# Changing a nanobody against a plant CIA30 domain protein

The target is a flowering-plant protein containing an NADH:ubiquinone oxidoreductase intermediate-associated protein 30 (CIA30) domain; the sequence may cover just one domain.

Target sequence: MQFDGFIDLEAYDTIALRIKGDGRCYISTIYTENWVNSPGQMEDNSWQSFVFVPKDNWYIAKIPLDHYLPTWRGNVIEAKLEMNPSRILGMSLSVNADGGVPGANSGPGDFKLEIDWIKALRTQ

Starting nanobody: QVQLQESGGGLVQPGGSLRLSCAASGSTFKAWQMGWYRQPPGKQREWVATIDLYADENYADSVKGRFAISRDNAKNTVYLQMNDLKPEDTAVYYCNALHRQSLSWGQGTQVTVSS

This is the structural model for those sequences.
């Protein structure tokens, strides 16, 4: 999902999602206009965290913004980087098709994810 | 790397109760999302309950009202109180911990509900 212009979440510290899944581990991605991850390349400015989605149950997942790690082409960048929450361009959820998380439903086959809402919260 | 160890499993009669514990090693436990899963005989692992870093709880429909998840951040421990146990609750129970892009599992503890 790509936004028209920037979303400013500086007043918030957490993303909350009400979701109903299939037992797969999903990857929550936030995209920012932030050259730190990949200077000059917008497609490489991403921040990722896992979302473990229980099968066949409505579930509220909460992800602190500071849990999102900077990534480049799917790999965590080892650096002390913080995302700029005032320059958010978009968000996505993606399937980890190869699994990589023991106990999560993984591998080839159908997947299903329903999203009721996405909210920003201030918990502190 | 997080290590998790479950305990408190055993044999119990239908209608009985057990309390499972999951002890964790690590300095950031209070920032973790903790969960309980179970693997019944011959079946895939299924979700039971989750407690997040804000202490908000989520339960699978099959255990709501009977099971209660809790955490003690001072002891780096998460608990599963299981009441009104039924034969279909028989399974190996696993705890897990999710933090950022790290998901860790314990070795499991056997719970058997039988007459």
């Amino acid at each position: 999902m790509q936004f028209d212009g920037f979303i400013d979440l500086e007043a918030y510290d957490t993303i909350a999602l009400r979701i109903k899944g299939d037992g797969r581990c999903y990857i929550s991605t936030i995209y920012t206009e932030n050259w730190v991850n990949s200077p000059g390349q917008m497609e490489d400015n991403s921040w990722q965290s896992f979302v473990f989605v229980p099968k066949d149950n409505w579930y509220i997942a909460k992800i602190p913004l500071d849990h999102y790690l900077p990534t480049w082409r799917g790999n965590v960048i080892e650096a002390k980087l913080e995302m700029n929450p005032s320059r958010i361009l978009g968000m996505s959820l993606s399937v980890n098709a190869d699994g990589g998380v023991p106990g999560a439903n993984s591998g080839p086959g159908d997947f299903k994810l329903e999203i009721d809402w996405i909210k920003a919260l201030r918990t502190q | 790397q997080v290590q998790l160890q479950e305990s408190g499993g055993g044999l119990v009669q239908p209608g009985g109760s057990l309390r499972l514990s999951c002890a964790a090693s690590g300095s950031t436990f209070k920032a973790w999302q903790m969960g309980w899963y179970r693997q019944p005989p011959g079946k895939q692992r299924e979700w039971v309950a989750t407690i997040d870093l804000y202490a908000d709880e989520n339960y699978a429909d099959s255990v709501k009202g009977r099971f209660a998840i809790s955490r003690d951040n001072a002891k780096n421990t998460v608990y599963l109180q299981m009441n009104d146990l039924k034969p279909e609750d028989t399974a190996v129970y696993y705890c897990n911990a999710l933090h950022r892009q790290s998901l860790s599992w314990g070795q499991g503890t056997q719970v058997t509900v039988s007459s």

The site spans target strand residues Gln48, Ser49, Phe50, Phe52, Tyr59, Lys62, Pro64 and Leu69, helical His67, and a loop around Val101. Numbering runs sequentially along each chain, without an antibody scheme, and residues are the nanobody's unless introduced as the target's. All structures and binding effects here are computed predictions, not measurements.

## Y54R and L103Q

Tyr54 in CDR2 touches target Thr14, Lys62 and Thr123; Leu103 in CDR3 meets target Phe52 and Val101. Before I order this variant, does it hurt binding?

Result: Yes, predicted binding suffers badly. No reliable pose emerges, so contacts cannot explain why.

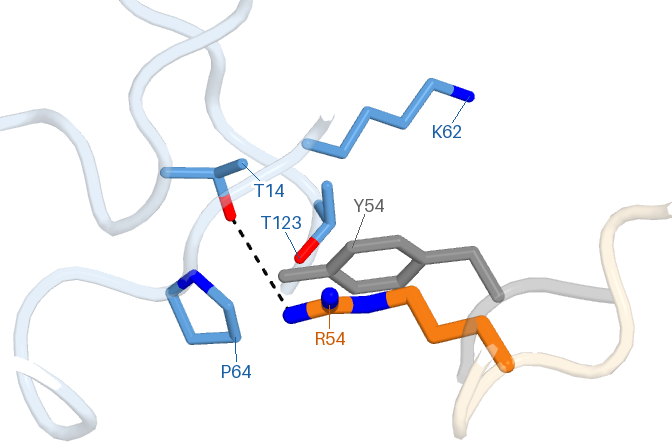
Y54R near target Thr14 and Lys62, with the old side chain gray, the new orange and target residues blue. Dashes in these pictures mark polar contacts in a single prediction; only those that persist from model to model count as bonds in the text.

## Y54F and R100K

Tyr54 hydrogen-bonds to target Thr14. CDR3's Arg100 hydrogen-bonds to target Ser49, Phe50 and Asp66. Would dropping this pair mean missing a better binder?

Result: No, predicted binding declines. Both residues still pack against the target, but those hydrogen bonds disappear, a plausible cause.

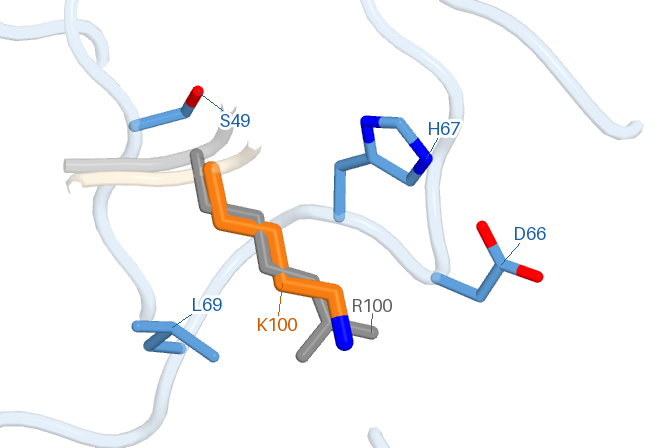
R100K beside target Ser49, Asp66, His67 and Leu69.

## Y54F, D56G, N96Y and L103A

Alongside Tyr54 and Leu103, this changes Asp56, salt-bridged to target Lys62, and Asn96, which grazes target Phe52. Does binding get worse or better?

Result: Worse, the prediction says. Asp52 takes over the salt bridge, but Leu98 and Arg100 lose contacts with target Phe50, which may matter more.

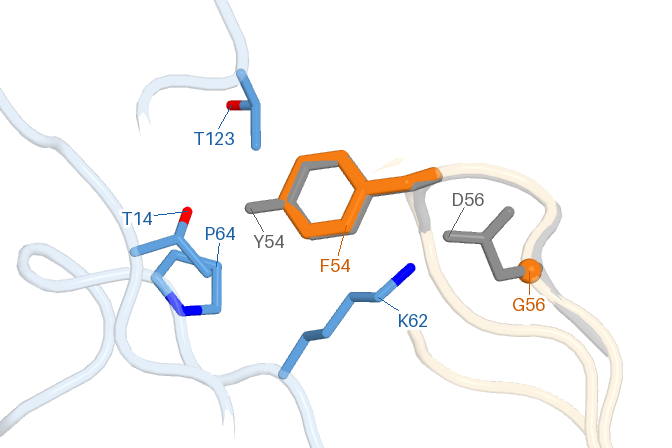
Y54F and D56G near target Thr14 and Lys62.

## A31K and Q101L

CDR1's Ala31 brushes target His67. CDR3's Gln101 hydrogen-bonds to target Gln48's backbone and rests on target Phe50 and Leu69. Do these changes hurt?

Result: No, they are predicted to help, and both enter the running best. Lys31 remains peripheral, while Leu101 lies across target Gln48, Ser49, Phe50 and Leu69. Leucine probably suits this partly greasy patch better than an amide.

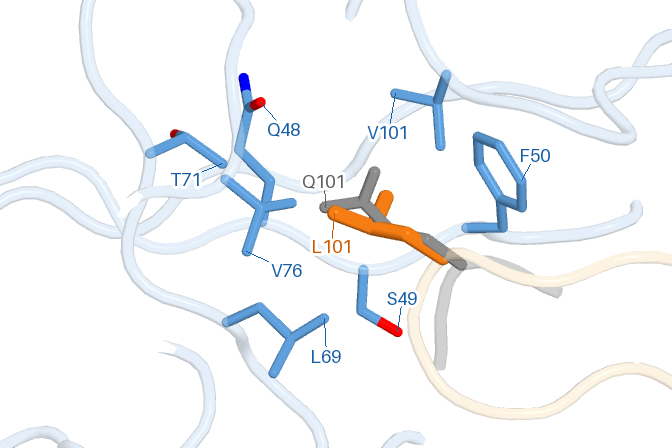
Q101L against target Gln48, Ser49, Phe50 and Leu69.

## Q33Y and D52Y

Gln33 in CDR1 hydrogen-bonds to target Tyr59; Asp52 in CDR2 just reaches target Lys62. Would skipping these cost me a better binder?

Result: No, modelled binding falls sharply. Tyr33 bonds to target Lys62's backbone, but Leu53 and Tyr54 lose contacts, suggesting that the added rings displace CDR2.

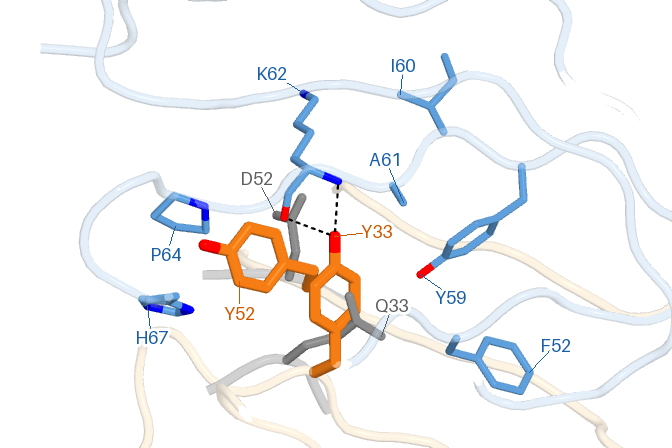
Q33Y and D52Y near target Tyr59, Lys62 and Pro64.

## Y54F and H99Y

Tyr54 bonds to target Thr14, and CDR3's His99 leans on target His67. Is binding worse or better afterward?

Result: Better, as computed, and both carry forward. Phe54 retains target Lys62 and Thr123, and Tyr99 retains target His67. Tyrosine may fit more snugly, but no new contact explains the gain.

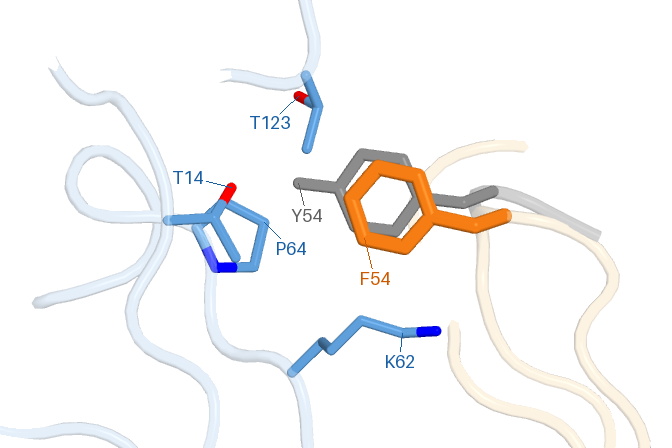
Y54F among target Thr14, Lys62 and Thr123.

## D52G, D56H, R100D and L103I

Asp52 and Asp56 sit by target Lys62, Arg100 bonds to target Asp66's backbone, and Leu103 touches target Val101. Before ordering, should I expect harm?

Result: Yes, a large predicted loss, with no dependable pose. Removing acids near a lysine and adding one near an aspartate could both be unfavorable.

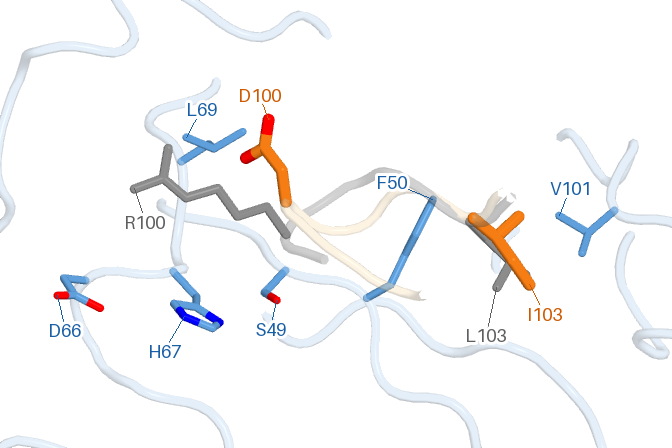
R100D and L103I laid onto the earlier design's pose, near target Asp66 and Val101.

## L53W, N58E, L101F and S102K

In CDR2, Leu53 meets target Pro64 and Asn58 meets target Tyr59. Leu101 covers target Phe50, which Ser102 skims. Would I miss an improvement by dropping these?

Result: No, predicted binding is far weaker. Phe101 reaches target Val76, but Leu98 leaves target Phe50 and Arg100 loses its bond to target Ser49, perhaps because CDR3 shifts.

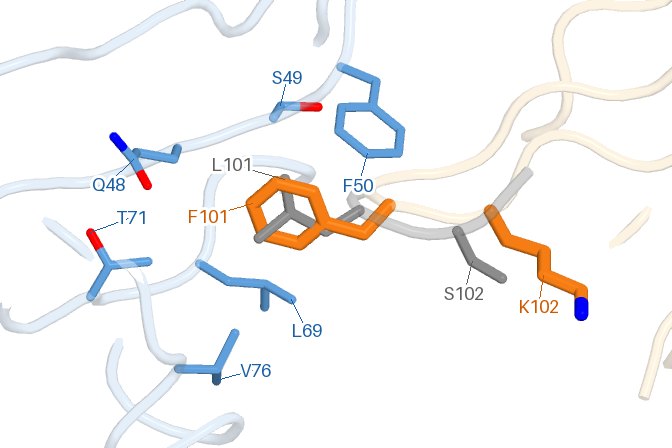
L101F and S102K near target Phe50, Leu69 and Val76.

## L101N and L103W

Leu101 occupies the patch around target Phe50; Leu103 contacts target Val101. Which way does binding move?

Result: Steeply down, in the prediction. Asn101 bonds to the target backbone and Trp103 adds target Phe52, yet Arg100 loses its bonds to target Ser49 and Phe50. The new contacts apparently cannot compensate.

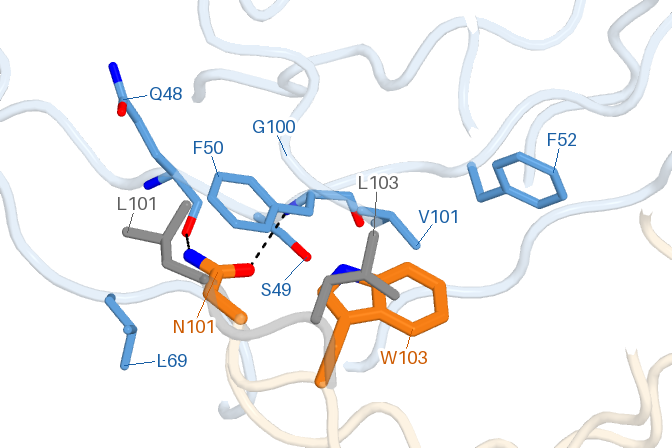
L101N and L103W beside target Gln48, Phe50 and Phe52.

## K31S, Q33I, L53Q and L103W

Lys31 grazes target His67, Gln33 bonds to target Tyr59, and the two leucines touch target Pro64 and Val101, respectively. Does replacing them hurt?

Result: Yes, modelled binding suffers. Trp103 gains target Phe50 and Phe52, but losing Gln33's bond and Leu53's packing may outweigh that.

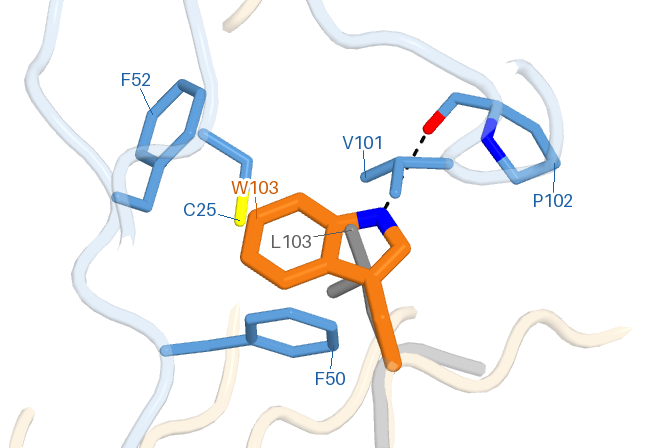
L103W against target Phe50, Phe52 and Val101.

## T50W, N58Y, Y99V and L101M

Thr50 and Asn58 lie by target Tyr59, Tyr99 on target His67, and Leu101 on target Phe50. Would omitting this variant sacrifice a better binder?

Result: No, computed binding drops greatly. Trp50 reaches target Phe52 and Met101 keeps leucine's contacts, but Val99 loses target His67, possibly loosening CDR3.

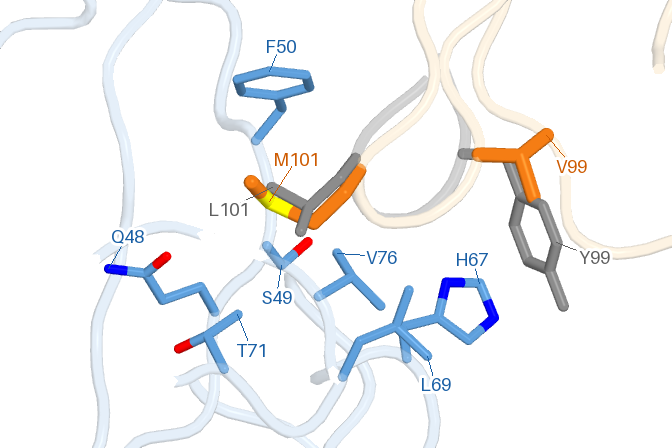
L101M and Y99V near target Phe50, His67 and Leu69.

## K31P and Y99P

Lys31 and Tyr99 both neighbor target His67, Tyr99 more closely. Is binding worse or better with prolines?

Result: Much worse by prediction, with no trustworthy pose. Proline restricts the backbone and may distort either loop.

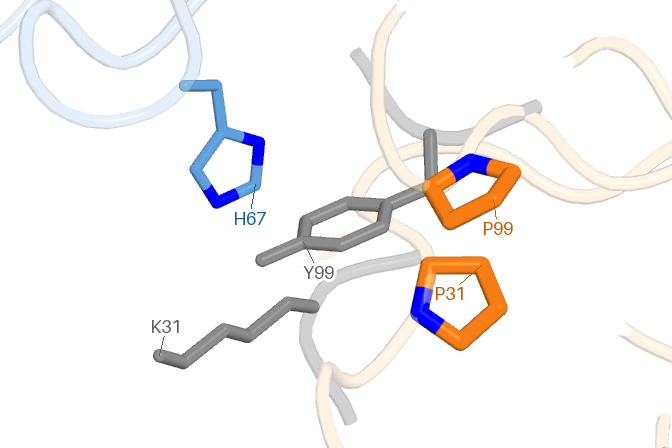
Y99P and K31P beside target His67.

## K31Q and L103F

Lys31 hardly contacts target His67, while Leu103 rests on target Val101. Before this pair goes on order, does it hurt?

Result: No, it is predicted to be essentially neutral, and the running best stands. Gln31 bonds to target His67 and Phe103 adds target Phe50 and Phe52, so extra contacts need not bring improvement.

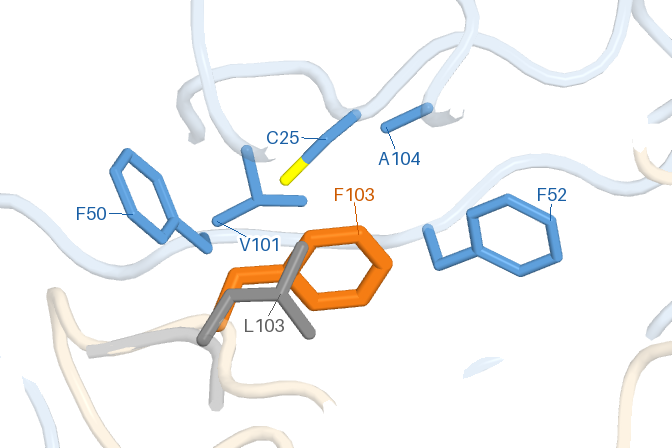
L103F among target Phe50, Phe52 and Val101.

## Y99Q, R100K, S102A and L103I

Tyr99 and Arg100 press on target His67, Ser102 skims target Phe50, and Leu103 meets target Val101. Would cutting this variant forfeit a gain?

Result: No, predicted binding plunges. Ile103 adds contacts, but Gln99 disengages and Lys100 again lacks arginine's hydrogen bonds, both likely costs.

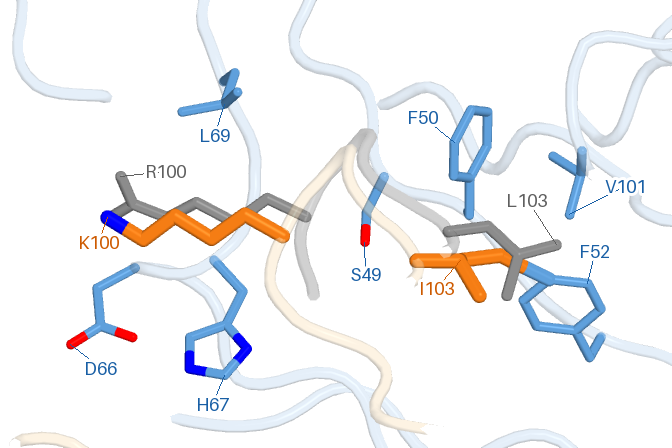
R100K and L103I near target Phe50, Asp66 and Val101.

## L53Q and L101N

Leu53 covers target Pro64, and Leu101 spans target Gln48 through Phe50, plus Leu69. Do amides here make binding worse or better?

Result: Far worse, as modelled. Gln53 keeps its contact, but Asn101 loses target Gln48 and Ser49. Burying polar groups against these surfaces is probably costly.

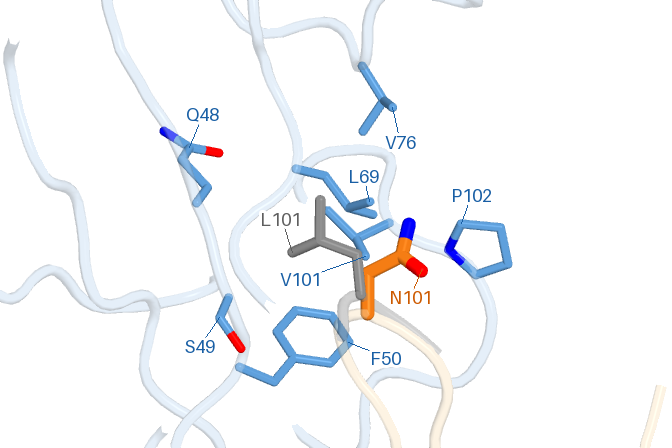
L101N beside target Gln48, Ser49, Phe50 and Leu69.

## L101F and S102G

Leu101 sits on the patch around target Phe50, with Ser102 at its edge. Does this pair harm binding?

Result: Yes, the predicted loss is large. Phe101 retains only target Leu69, while Tyr99 and Arg100 lose contacts. A bulky ring beside flexible glycine may unsettle the loop.

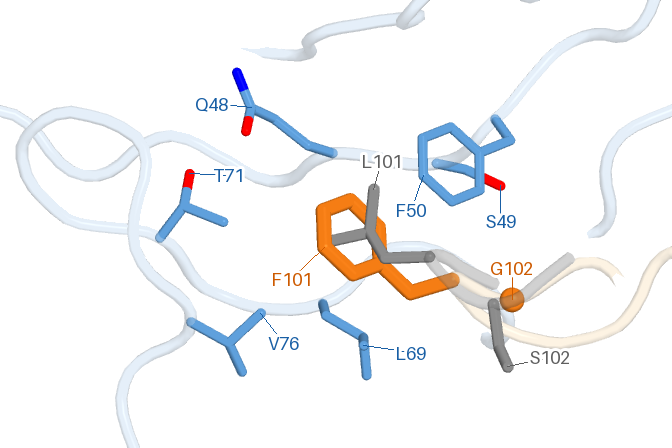
L101F and S102G near target Phe50 and Leu69.

## N58A, Y59K, S102Y and L103T

Asn58 touches target Tyr59, and the nanobody's own Tyr59 grazes target Asn57. Ser102 skims target Phe50; Leu103 meets target Val101. Would dropping these mean missing a better binder?

Result: Yes, predicted binding improves, and all four join the running best. Ala58 adds target Pro54, Tyr102 reaches target Leu69 and Thr103 meets target Phe50, while Lys59 makes no lasting contact. The new packing may outweigh losses such as Gln33's hydrogen bond, though no single change can be credited.

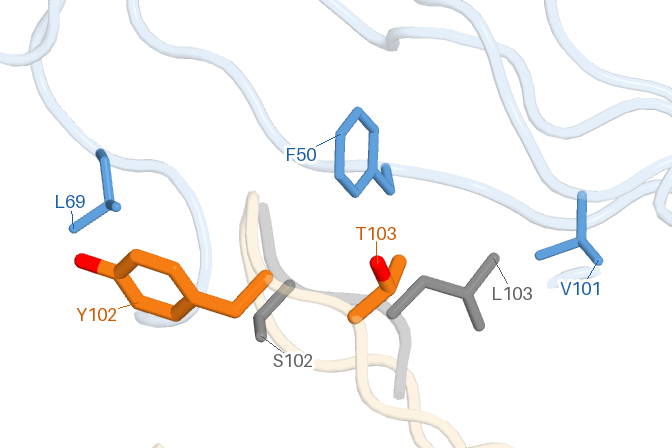
L103T and S102Y beside target Phe50 and Leu69.

## L101F and Y102F

Leu101 and Tyr102 both lean on target Leu69. Does binding get worse or better with two phenylalanines?

Result: Worse, by prediction. Phe101 reaches target Ile27, Thr71 and Val76, but neither ring holds target Leu69 firmly, which may explain the decline.

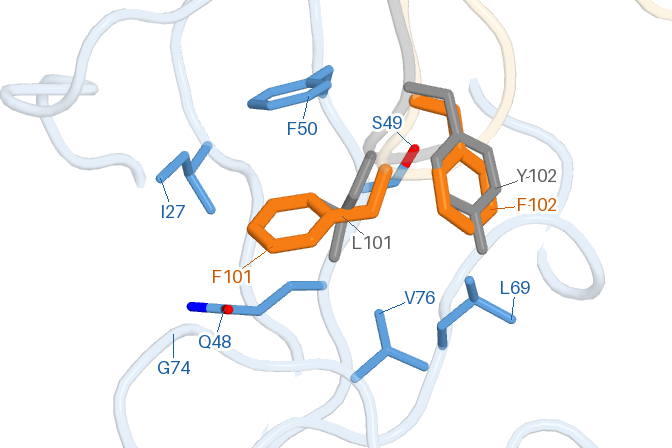
L101F and Y102F near target Ile27, Phe50, Leu69 and Val76.

## The overall best design

The best design carries A31K, Y54F, N58A, Y59K, H99Y, Q101L, S102Y and L103T. It is predicted to bind far better than the start, with a confidently modelled interface.

Final sequence: QVQLQESGGGLVQPGGSLRLSCAASGSTFKKWQMGWYRQPPGKQREWVATIDLFADEAKADSVKGRFAISRDNAKNTVYLQMNDLKPEDTAVYYCNALYRLYTSWGQGTQVTVSS

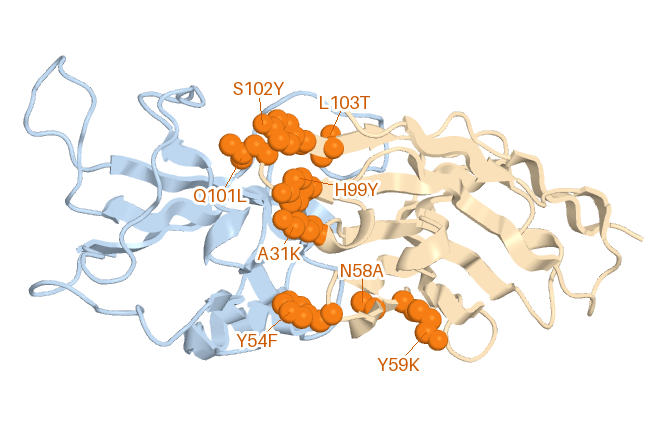
The final complex, with the target pale blue, the nanobody pale orange and changed side chains as orange spheres.

## What this target wants

The predictions favor a CDR3 seated on target Phe50, His67 and Leu69. That means Leu98, an aromatic ring at 99, arginine at 100 with its hydrogen bonds to the target backbone, and leucine at 101. Tyr102 and Thr103 extend this packing in the best design.

In CDR2, they favor Leu53 on target Pro64, a ring at 54, and acidic Asp52 and Asp56 around target Lys62. Small Ala58 and framework Trp47 cover target Pro54.

They disfavor replacing Arg100, putting asparagine, phenylalanine or methionine at 101, glutamine at 53, paired tyrosines at 33 and 52, or paired prolines at 31 and 99. Larger rings at 103 add contacts without a predicted gain. Every variant combines changes, so these preferences remain inferences.